Scientist: The nanobody covers a patch of strands, bordered by helices and loops, on a nucleotidyltransferase domain-containing protein from Clostridium. Both chains are numbered sequentially, without antibody numbering.

Target: MFESFENVYLFGSIINEKRTPNDIDLLLIYKDFSSRLLIDLDKISTIFDQLYGFSFDLTVLSEHEEEESSFIIRLNSNYLKLK

Starting nanobody: QVKLQQSGGGLVQPGGSLRLSCAASESISHFLAMGWYRQAPGNQRELVATINSDGRTIYADSVKGRFTISRDNAKNTVYLQMNNLEPGDTAVYYCNLPTGNRRHLLENYWGQGTQVTVSS

Predicted complex (target, then binder):
């Protein structure tokens, strides 16, 4: 499911223990823009749409886009690296 | 909610050209990619071409060298230039915006479809 992504991060309210989360925030970072990446995203979207009781927010960045935005640095270590 | 408005298409002879357009109702600079799929009667919908936010492209093997995808962020529009068309290119072409950064929902946006017919 995440084979096409170099890195996967879980962040946002689910990491912050001070409140009950109902949103799941994932950061997906890819290197190669390929047809396999698009297939994997469709699979992720399908599987997550079937999960009861959770809302998912996917942020999908290329390595270049993550570097430009400094997205991971701005999380200030408030994340869990899953891949 | 993003709306995708397609234009172009039609009937053309083999060897001819068409240009498809897909305009989004909001800025496309924040989305992963935009592109086209096509579906002929009795077949599964297949990827034709897509372009990402960095300008990198994917083409189906059957259209490489004949089709060119491009985008104009100022107009929130993606274009598919189709040259040297063959009868096998006959299909309904659907503009697609795969899942973007949505806070609560995973959504895949599709245009209304544009018929392309290549016939003598």
């Amino acid at each position: 499911m995440f084979e096409s992504f170099e890195n996967v991060y879980l962040f946002g309210s689910i990491i912050n223990e001070k409140r009950t989360p109902n949103d799941i925030d994932l950061l997906l970072i890819y290197k190669d823009f390929s047809s396999r990446l698009l297939i994997d995203l469709d699979k992720i979207s399908t599987i997550f749409d079937q999960l009861y009781g959770f809302s998912f927010d996917l942020t999908v960045l290329s390595e270049h886009e993550e570097e430009e935005s400094s997205f991971i640095i701005r999380l200030n270590s408030n994340y869990l690296k899953l891949k | 909610q993003v709306k995708l408005q397609q234009s172009g298409g039609g009937l053309v002879q083999p060897g001819g050209s068409l240009r498809l357009s897909c305009a989004a109702s909001e800025s496309i600079s924040h989305f992963l990619a935009m592109g086209w799929y096509r579906q002929a009667p009795g077949n599964q919908r297949e990827l034709v071409a897509t372009i990402n936010s960095d300008g990198r492209t994917i083409y189906a093997d059957s259209v490489k060298g004949r089709f060119t995808i491009s985008r104009d962020n100022a107009k929130n529009t993606v274009y598919l230039q189709m040259n040297n068309l063959e009868p096998g290119d006959t299909a309904v072409y659907y503009c697609n915006l795969p899942t973007g950064n949505r806070r609560h929902l995973l959504e895949n946006y599709w245009g209304q479809g544009t018929q392309v017919t290549v016939s003598s």

How does it sit?

Colleague: Its CDR2 lies against the target's F33 and reaches polar S62 and E65. Binder L32 in CDR1 packs on target Y30 and V60, and binder L106 in CDR3 on target S45, F48, F56 and L58. Structures and effects alike are predicted, not measured. Each variant is compared with the parent, the best design so far. Edited residues are the binder's, and those they touch are the target's.

Scientist: Take L32→G/N101→R. L32 rests on Y30 and V60, while N101 in CDR3 grazes L58.

Colleague: That is expected to hurt, and no reliable pose emerges. Glycine probably gives up useful hydrophobic packing, though the bulky, charged arginine could also be responsible.

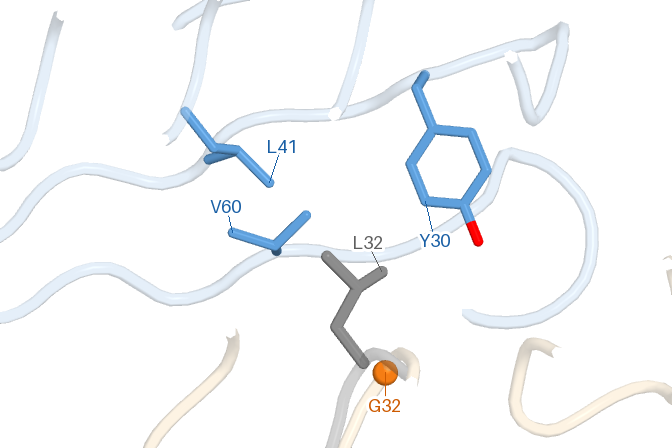
L32→G overlaid on the parent's pose near target Y30, L41 and V60, with the old side chain gray, the new orange and target residues blue. In every panel, a dashed line is a polar contact in that particular model; only those that persist from model to model count as bonds in the text.

Scientist: What about N52→L/N101→S? N52 in CDR2 hydrogen-bonds to Y30 and lies against F33, and N101 skims L58.

Colleague: This too is expected to hurt, leaving the binder's placement uncertain. Leucine cannot make asparagine's hydrogen bond, a plausible cause, but the serine's effect isn't separated out.

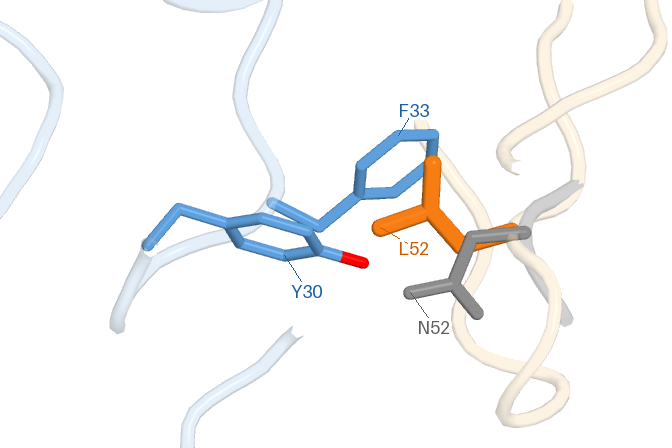
N52→L overlaid on the parent's pose, beside target Y30 and F33.

Scientist: And R56→Q/L105→G? R56 in CDR2 bonds to the K31 backbone and packs against F33. L105 in CDR3 hardly meets F56.

Colleague: The pair is expected to help greatly and becomes the parent. Q56 keeps the F33 contact without the bond. G105's backbone hydrogen-bonds to D57, and binder L106 gains contact with D49. Shedding the leucine may let CDR3 approach the strand, though either edit could account for the gain.

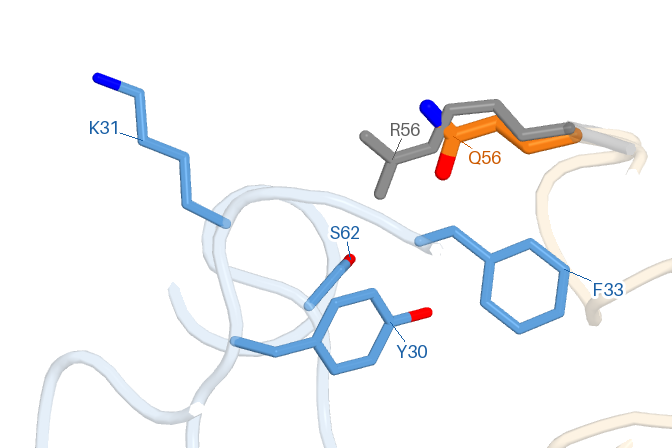
R56→Q with target Y30, K31, F33 and S62.

Scientist: How about L32→I/P98→L? L32 covers Y30 and V60, and P98 in CDR3 brushes L38.

Colleague: They are expected to help, so both carry forward. I32 packs on V60, and L98 lightly touches L38 and L41. Binder G105 trades its D57 bond for backbone pairing with F56, and binder D54 settles against H64, though bonds to target E65 and S45 disappear. Removing proline's rigid ring perhaps lets CDR3 reseat.

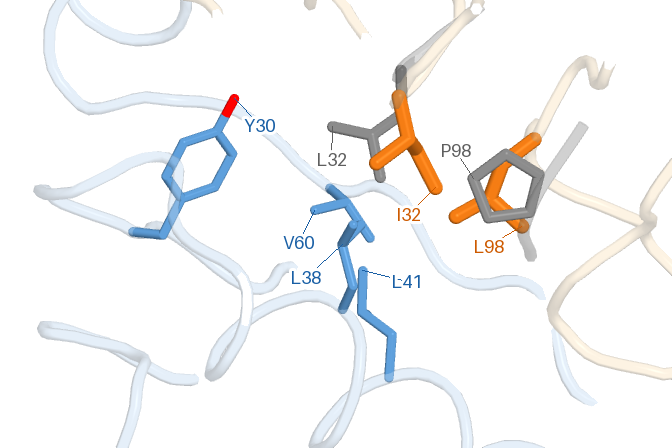
L32→I/P98→L among target Y30, L38, L41 and V60.

Scientist: Consider I32→N/S53→A/N101→D. I32 sits on V60, S53 in CDR2 grazes E65, and N101 now skims F56 and D57.

Colleague: These are expected to hurt. N32 still touches V60 and bonds to its backbone, A53 stays marginal, and D101 brushes L58 and T59. Binder G100 gains a backbone bond with V60, but G105 loses its own with F56. A polar residue may suit the greasy V60 site poorly.

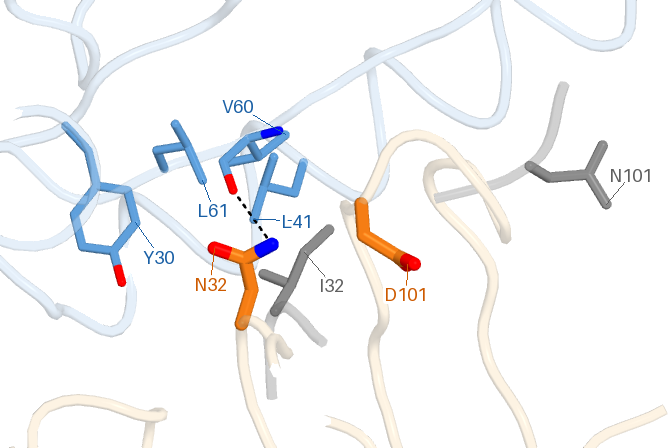
I32→N/N101→D near target Y30, L41, V60 and L61.

Scientist: What of R103→G/H104→P in CDR3? R103's backbone pairs with F56, and H104 hydrogen-bonds to D49.

Colleague: Little change is expected, and the parent stays. Both bonds go, leaving faint contacts from G103 to D57 and from P104 to S55 and F56. Neither bond seems essential here.

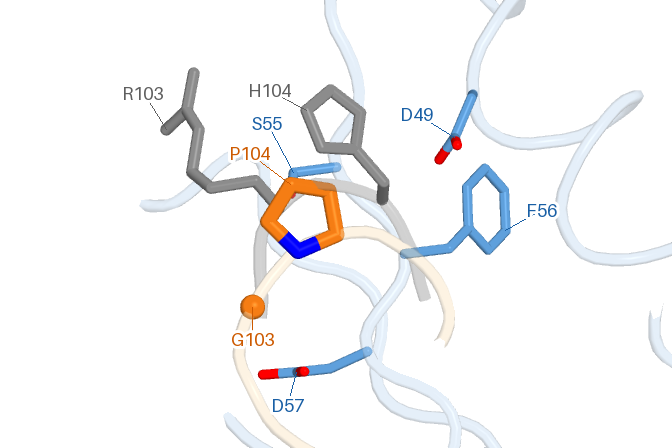
R103→G/H104→P beside target D49, S55, F56 and D57.

Scientist: Then D54→N/T57→Y in CDR2? D54 bonds to S62 and H64 and lies against H64 and the like-charged E65. T57 just reaches F33.

Colleague: The predicted effect is neutral. N54 keeps the S62 bond and H64 packing, while Y57 remains peripheral. Relief from charge repulsion may offset the lost H64 bond.

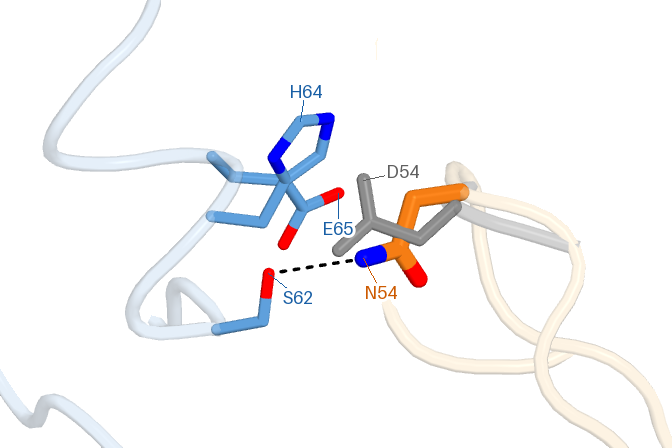
D54→N with target S62, H64 and E65.

Scientist: And D54→N/T57→N, starting from those same contacts?

Colleague: Again, no real difference is expected. N54 holds only the S62 bond, and N57 grazes F33. Binder position 57 seems to contribute little, whether aromatic or small and polar.

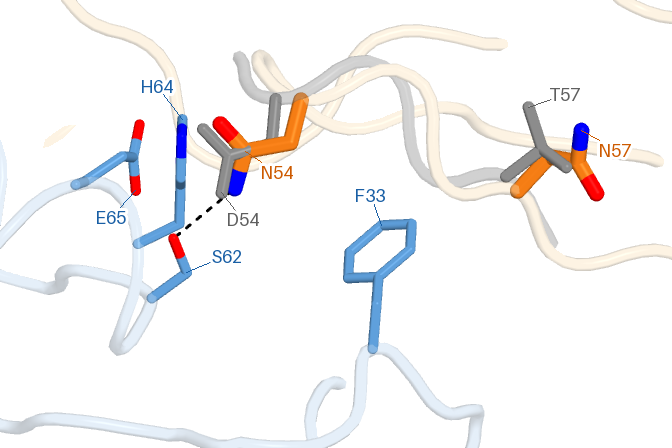
D54→N/T57→N near target F33, S62, H64 and E65.

Scientist: Take I51→F/S53→N/G100→Y. These lightly touch F33, E65 and L58, respectively.

Colleague: They are expected to leave things level. F51 stays marginal, N53 bonds to E65, Y100 packs against T59 and V60, and binder I32 reaches L41. However, binder I58 loses L38 and G105 loses its F56 bond, so gains and losses may cancel.

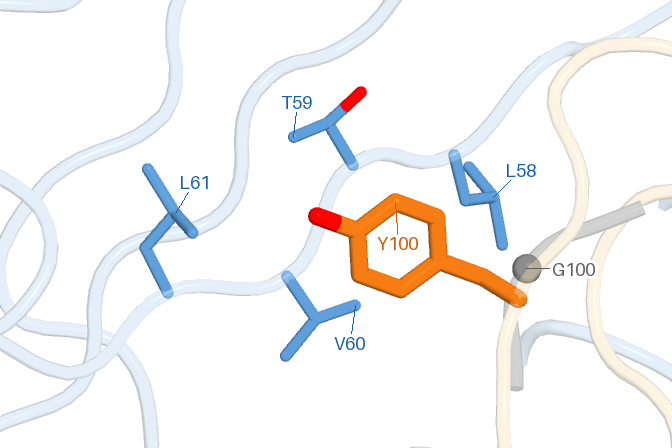
G100→Y against target L58, T59, V60 and L61.

Scientist: How does I51→V/G105→Y fare? I51 skims F33, and G105 pairs with the F56 backbone.

Colleague: It should neither help nor hurt. V51 remains peripheral, Y105 lies on D57 and L58, and binder I32 adds L41. The ring's packing may replace the backbone bond, so glycine isn't the only option there.

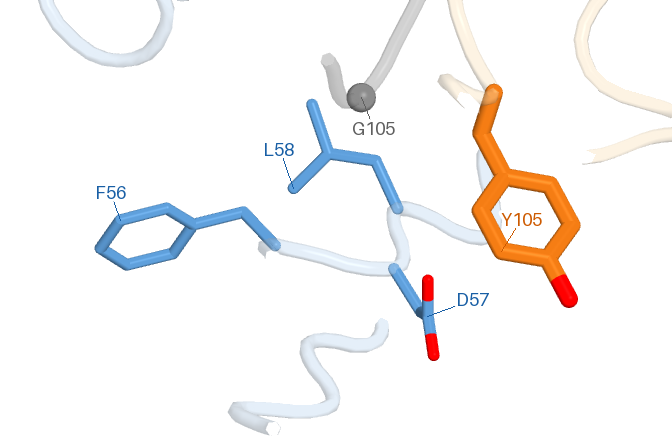
G105→Y beside target F56, D57 and L58.

Scientist: And T50→P/T57→P/I58→L in CDR2? T50 packs on F33, T57 grazes it, and I58 covers F33, S34 and L38.

Colleague: The prediction hardly moves. P50 touches F33 and L38, P57 stays marginal, binder L58 trades L38 for S35, and binder S53 bonds to E65. The F33 ring stays covered, which may matter more than the exact side chains.

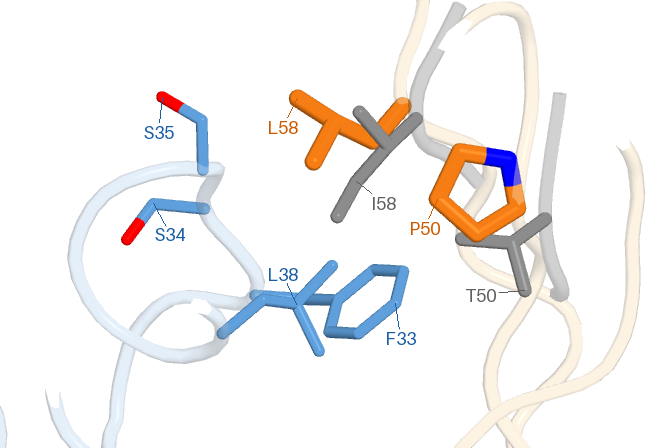
T50→P/I58→L around target F33, S34, S35 and L38.

Scientist: What about L98→M/R103→K? L98 brushes L38 and L41, and R103 pairs with F56.

Colleague: No appreciable change is expected. Both replacements keep those contacts. That fits conservative chemistry: methionine remains hydrophobic, and lysine offers the same backbone.

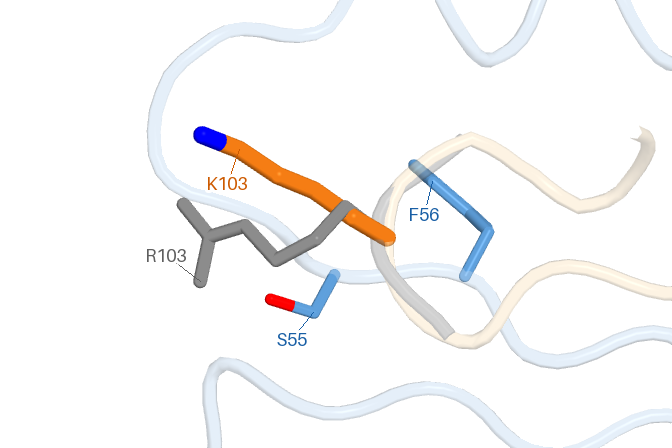
R103→K near target S55 and F56.

Scientist: Consider H104→N/E107→I. H104 bonds to D49, while E107 in CDR3 has no lasting contact.

Colleague: This is predicted to match the parent. N104 only skims S45, D49 and F56, and I107 stays clear. The D49 bond again looks dispensable.

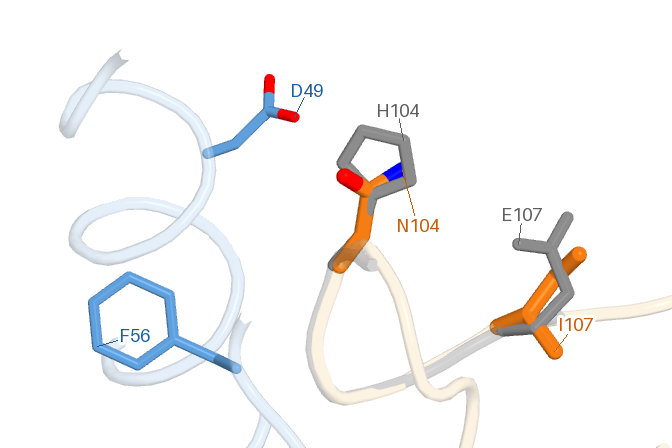
H104→N/E107→I with target D49 and F56.

Scientist: And I32→W/D54→Y? I32 rests on V60, and D54 bonds to S62 and H64 beside E65.

Colleague: Together they are expected to hurt badly. W32 spreads over Y30, F33, L37, L38, L41 and V60, and Y54 bonds to E65. Yet the bonds from binder N52 to Y30 and G105 to F56 vanish. Despite the added packing, the large rings probably push the loops out of position.

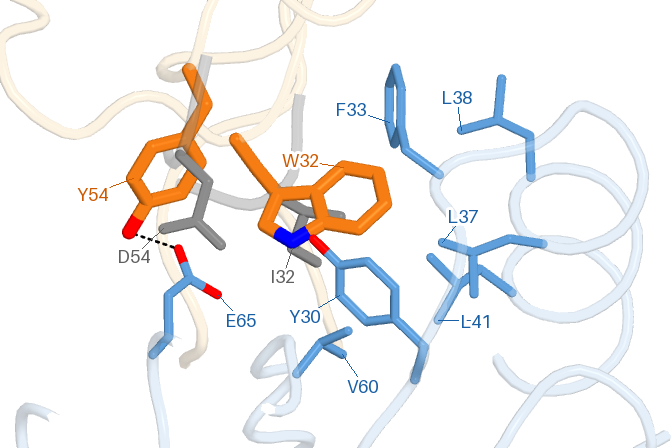
I32→W/D54→Y among target Y30, F33, L37, L38, L41, V60 and E65.

Scientist: How about D54→G/T57→V? That replaces the partner of S62 and H64, and a light contact with F33.

Colleague: The expected result is a tie. The backbones of binder G54 and S53 bond to E65, and V57 grazes F33. Aspartate appears unnecessary, perhaps because the backbone supplies other bonds.

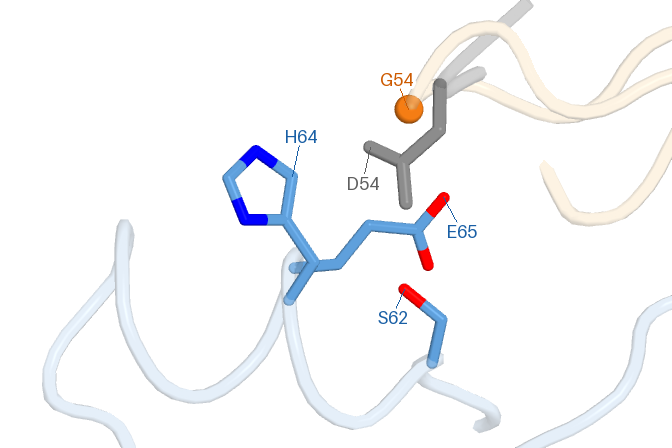
D54→G beside target S62, H64 and E65.

Scientist: Take D54→R/I58→R/G105→I. D54 bonds to S62 and H64, I58 covers F33, S34 and L38, and G105 pairs with F56.

Colleague: That is expected to hurt severely, and no dependable pose remains. Arginine might seem to complement E65, but could be too bulky there. A charge against F33 and L38, or a branched residue beside the strand, could equally be at fault.

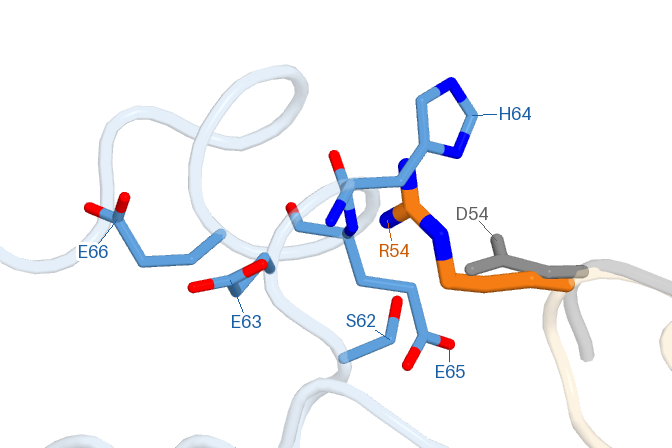
D54→R overlaid on the parent's pose near target S62, E63, H64, E65 and E66.

Scientist: What of D54→F/T57→I/R103→Y? The old residues bond to S62 and H64, skim F33, and pair with F56, respectively.

Colleague: They are expected to hurt. F54 packs against H64 and E65 without bonding, I57 stays marginal, and Y103 loses steady contact. Despite new contacts elsewhere, the bonds from binder N52 to Y30 and G105 to F56 go. Every variant with a large residue at 54 fares worse, which suggests crowding, though none isolates it.

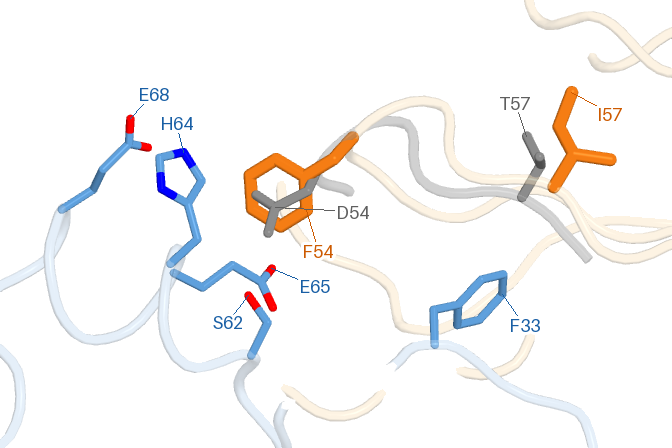
D54→F/T57→I near target F33, S62, H64, E65 and E68.

Scientist: And I28→V/H30→N/N101→G? I28 and H30 in CDR1 make no lasting contact, and N101 brushes F56 and D57.

Colleague: This set is expected to help and becomes the parent. V28 stays clear, but N30 packs on T59 and bonds to the V60 backbone. G101 pairs with the L58 backbone, binder R102 meets D57, and binder S53 bonds to E65. Glycine's flexibility and asparagine's amide plausibly extend the grip along the strand, with the credit unresolved.

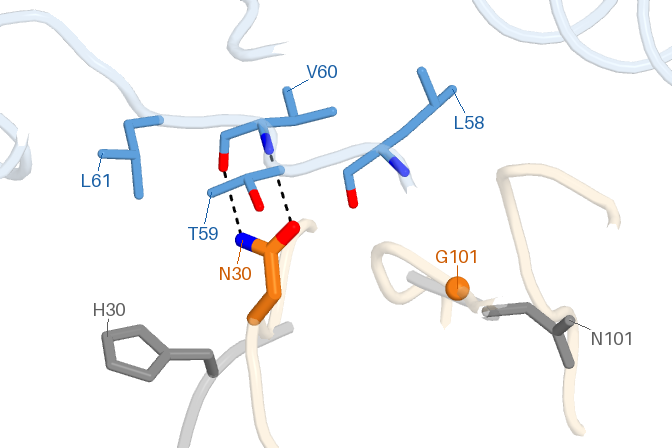
H30→N/N101→G along target L58, T59, V60 and L61.

Scientist: What about R102→D/R103→K? R102 lies on D57, and R103's backbone bonds to F56 and D57.

Colleague: Essentially no change is expected. D102 only grazes F56 and D57, while K103 keeps the F56 pairing. Even reversing the charge beside D57 is tolerated, suggesting that backbone contacts matter more here.

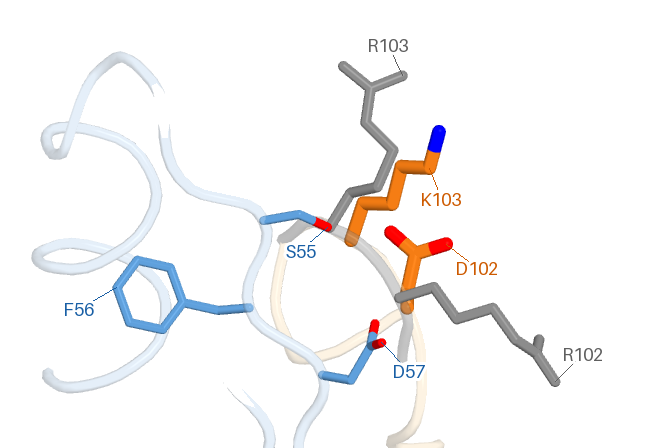
R102→D/R103→K beside target S55, F56 and D57.

Scientist: Which design comes out best overall?

Colleague: The one carrying I28→V/H30→N/L32→I/R56→Q/P98→L/N101→G/L105→G. It is predicted to bind far better than the start, with moderate confidence in the interface.

Its sequence: QVKLQQSGGGLVQPGGSLRLSCAASESVSNFIAMGWYRQAPGNQRELVATINSDGQTIYADSVKGRFTISRDNAKNTVYLQMNNLEPGDTAVYYCNLLTGGRRHGLENYWGQGTQVTVSS

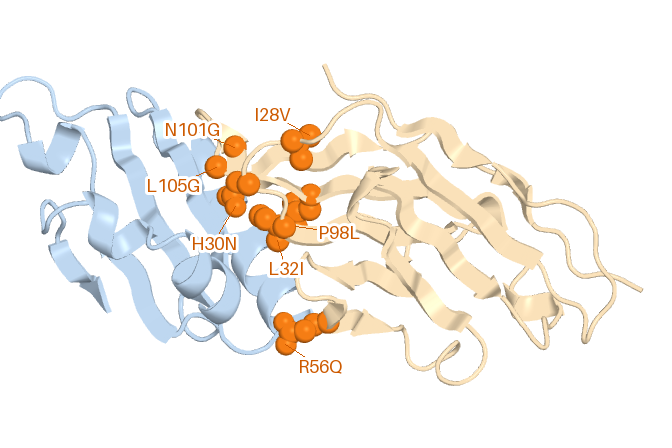
The final complex, with the target pale blue, the binder pale orange and side chains differing from the start as orange spheres.

Scientist: So what does this target want from a binder?

Colleague: The predictions favor backbone pairing along target F56 to L58, supplied by binder 101, 103 and 105. Glycine suits 101 and 105, although tyrosine is tolerated at 105. Binder N30 adds a bond to the V60 backbone.

They also favor a medium aliphatic residue at binder 32 against target V60, and leucine at 106 against target L41 and L58. Target F33 stays covered by uncharged residues at binder 33, 50, 52, 56 and 58, with N52 bonding to target Y30. Near target S62, H64 and E65, binder 54 does best small or modestly sized and polar. Binder 51, 57, 104 and 107 look permissive.

The predictions argue against glycine, asparagine or tryptophan at 32, losing N52, bulky residues at 54 and arginine at 58, though each comes with other edits. Extra packing seems to bring no benefit when it displaces the bonds to target Y30 and F56.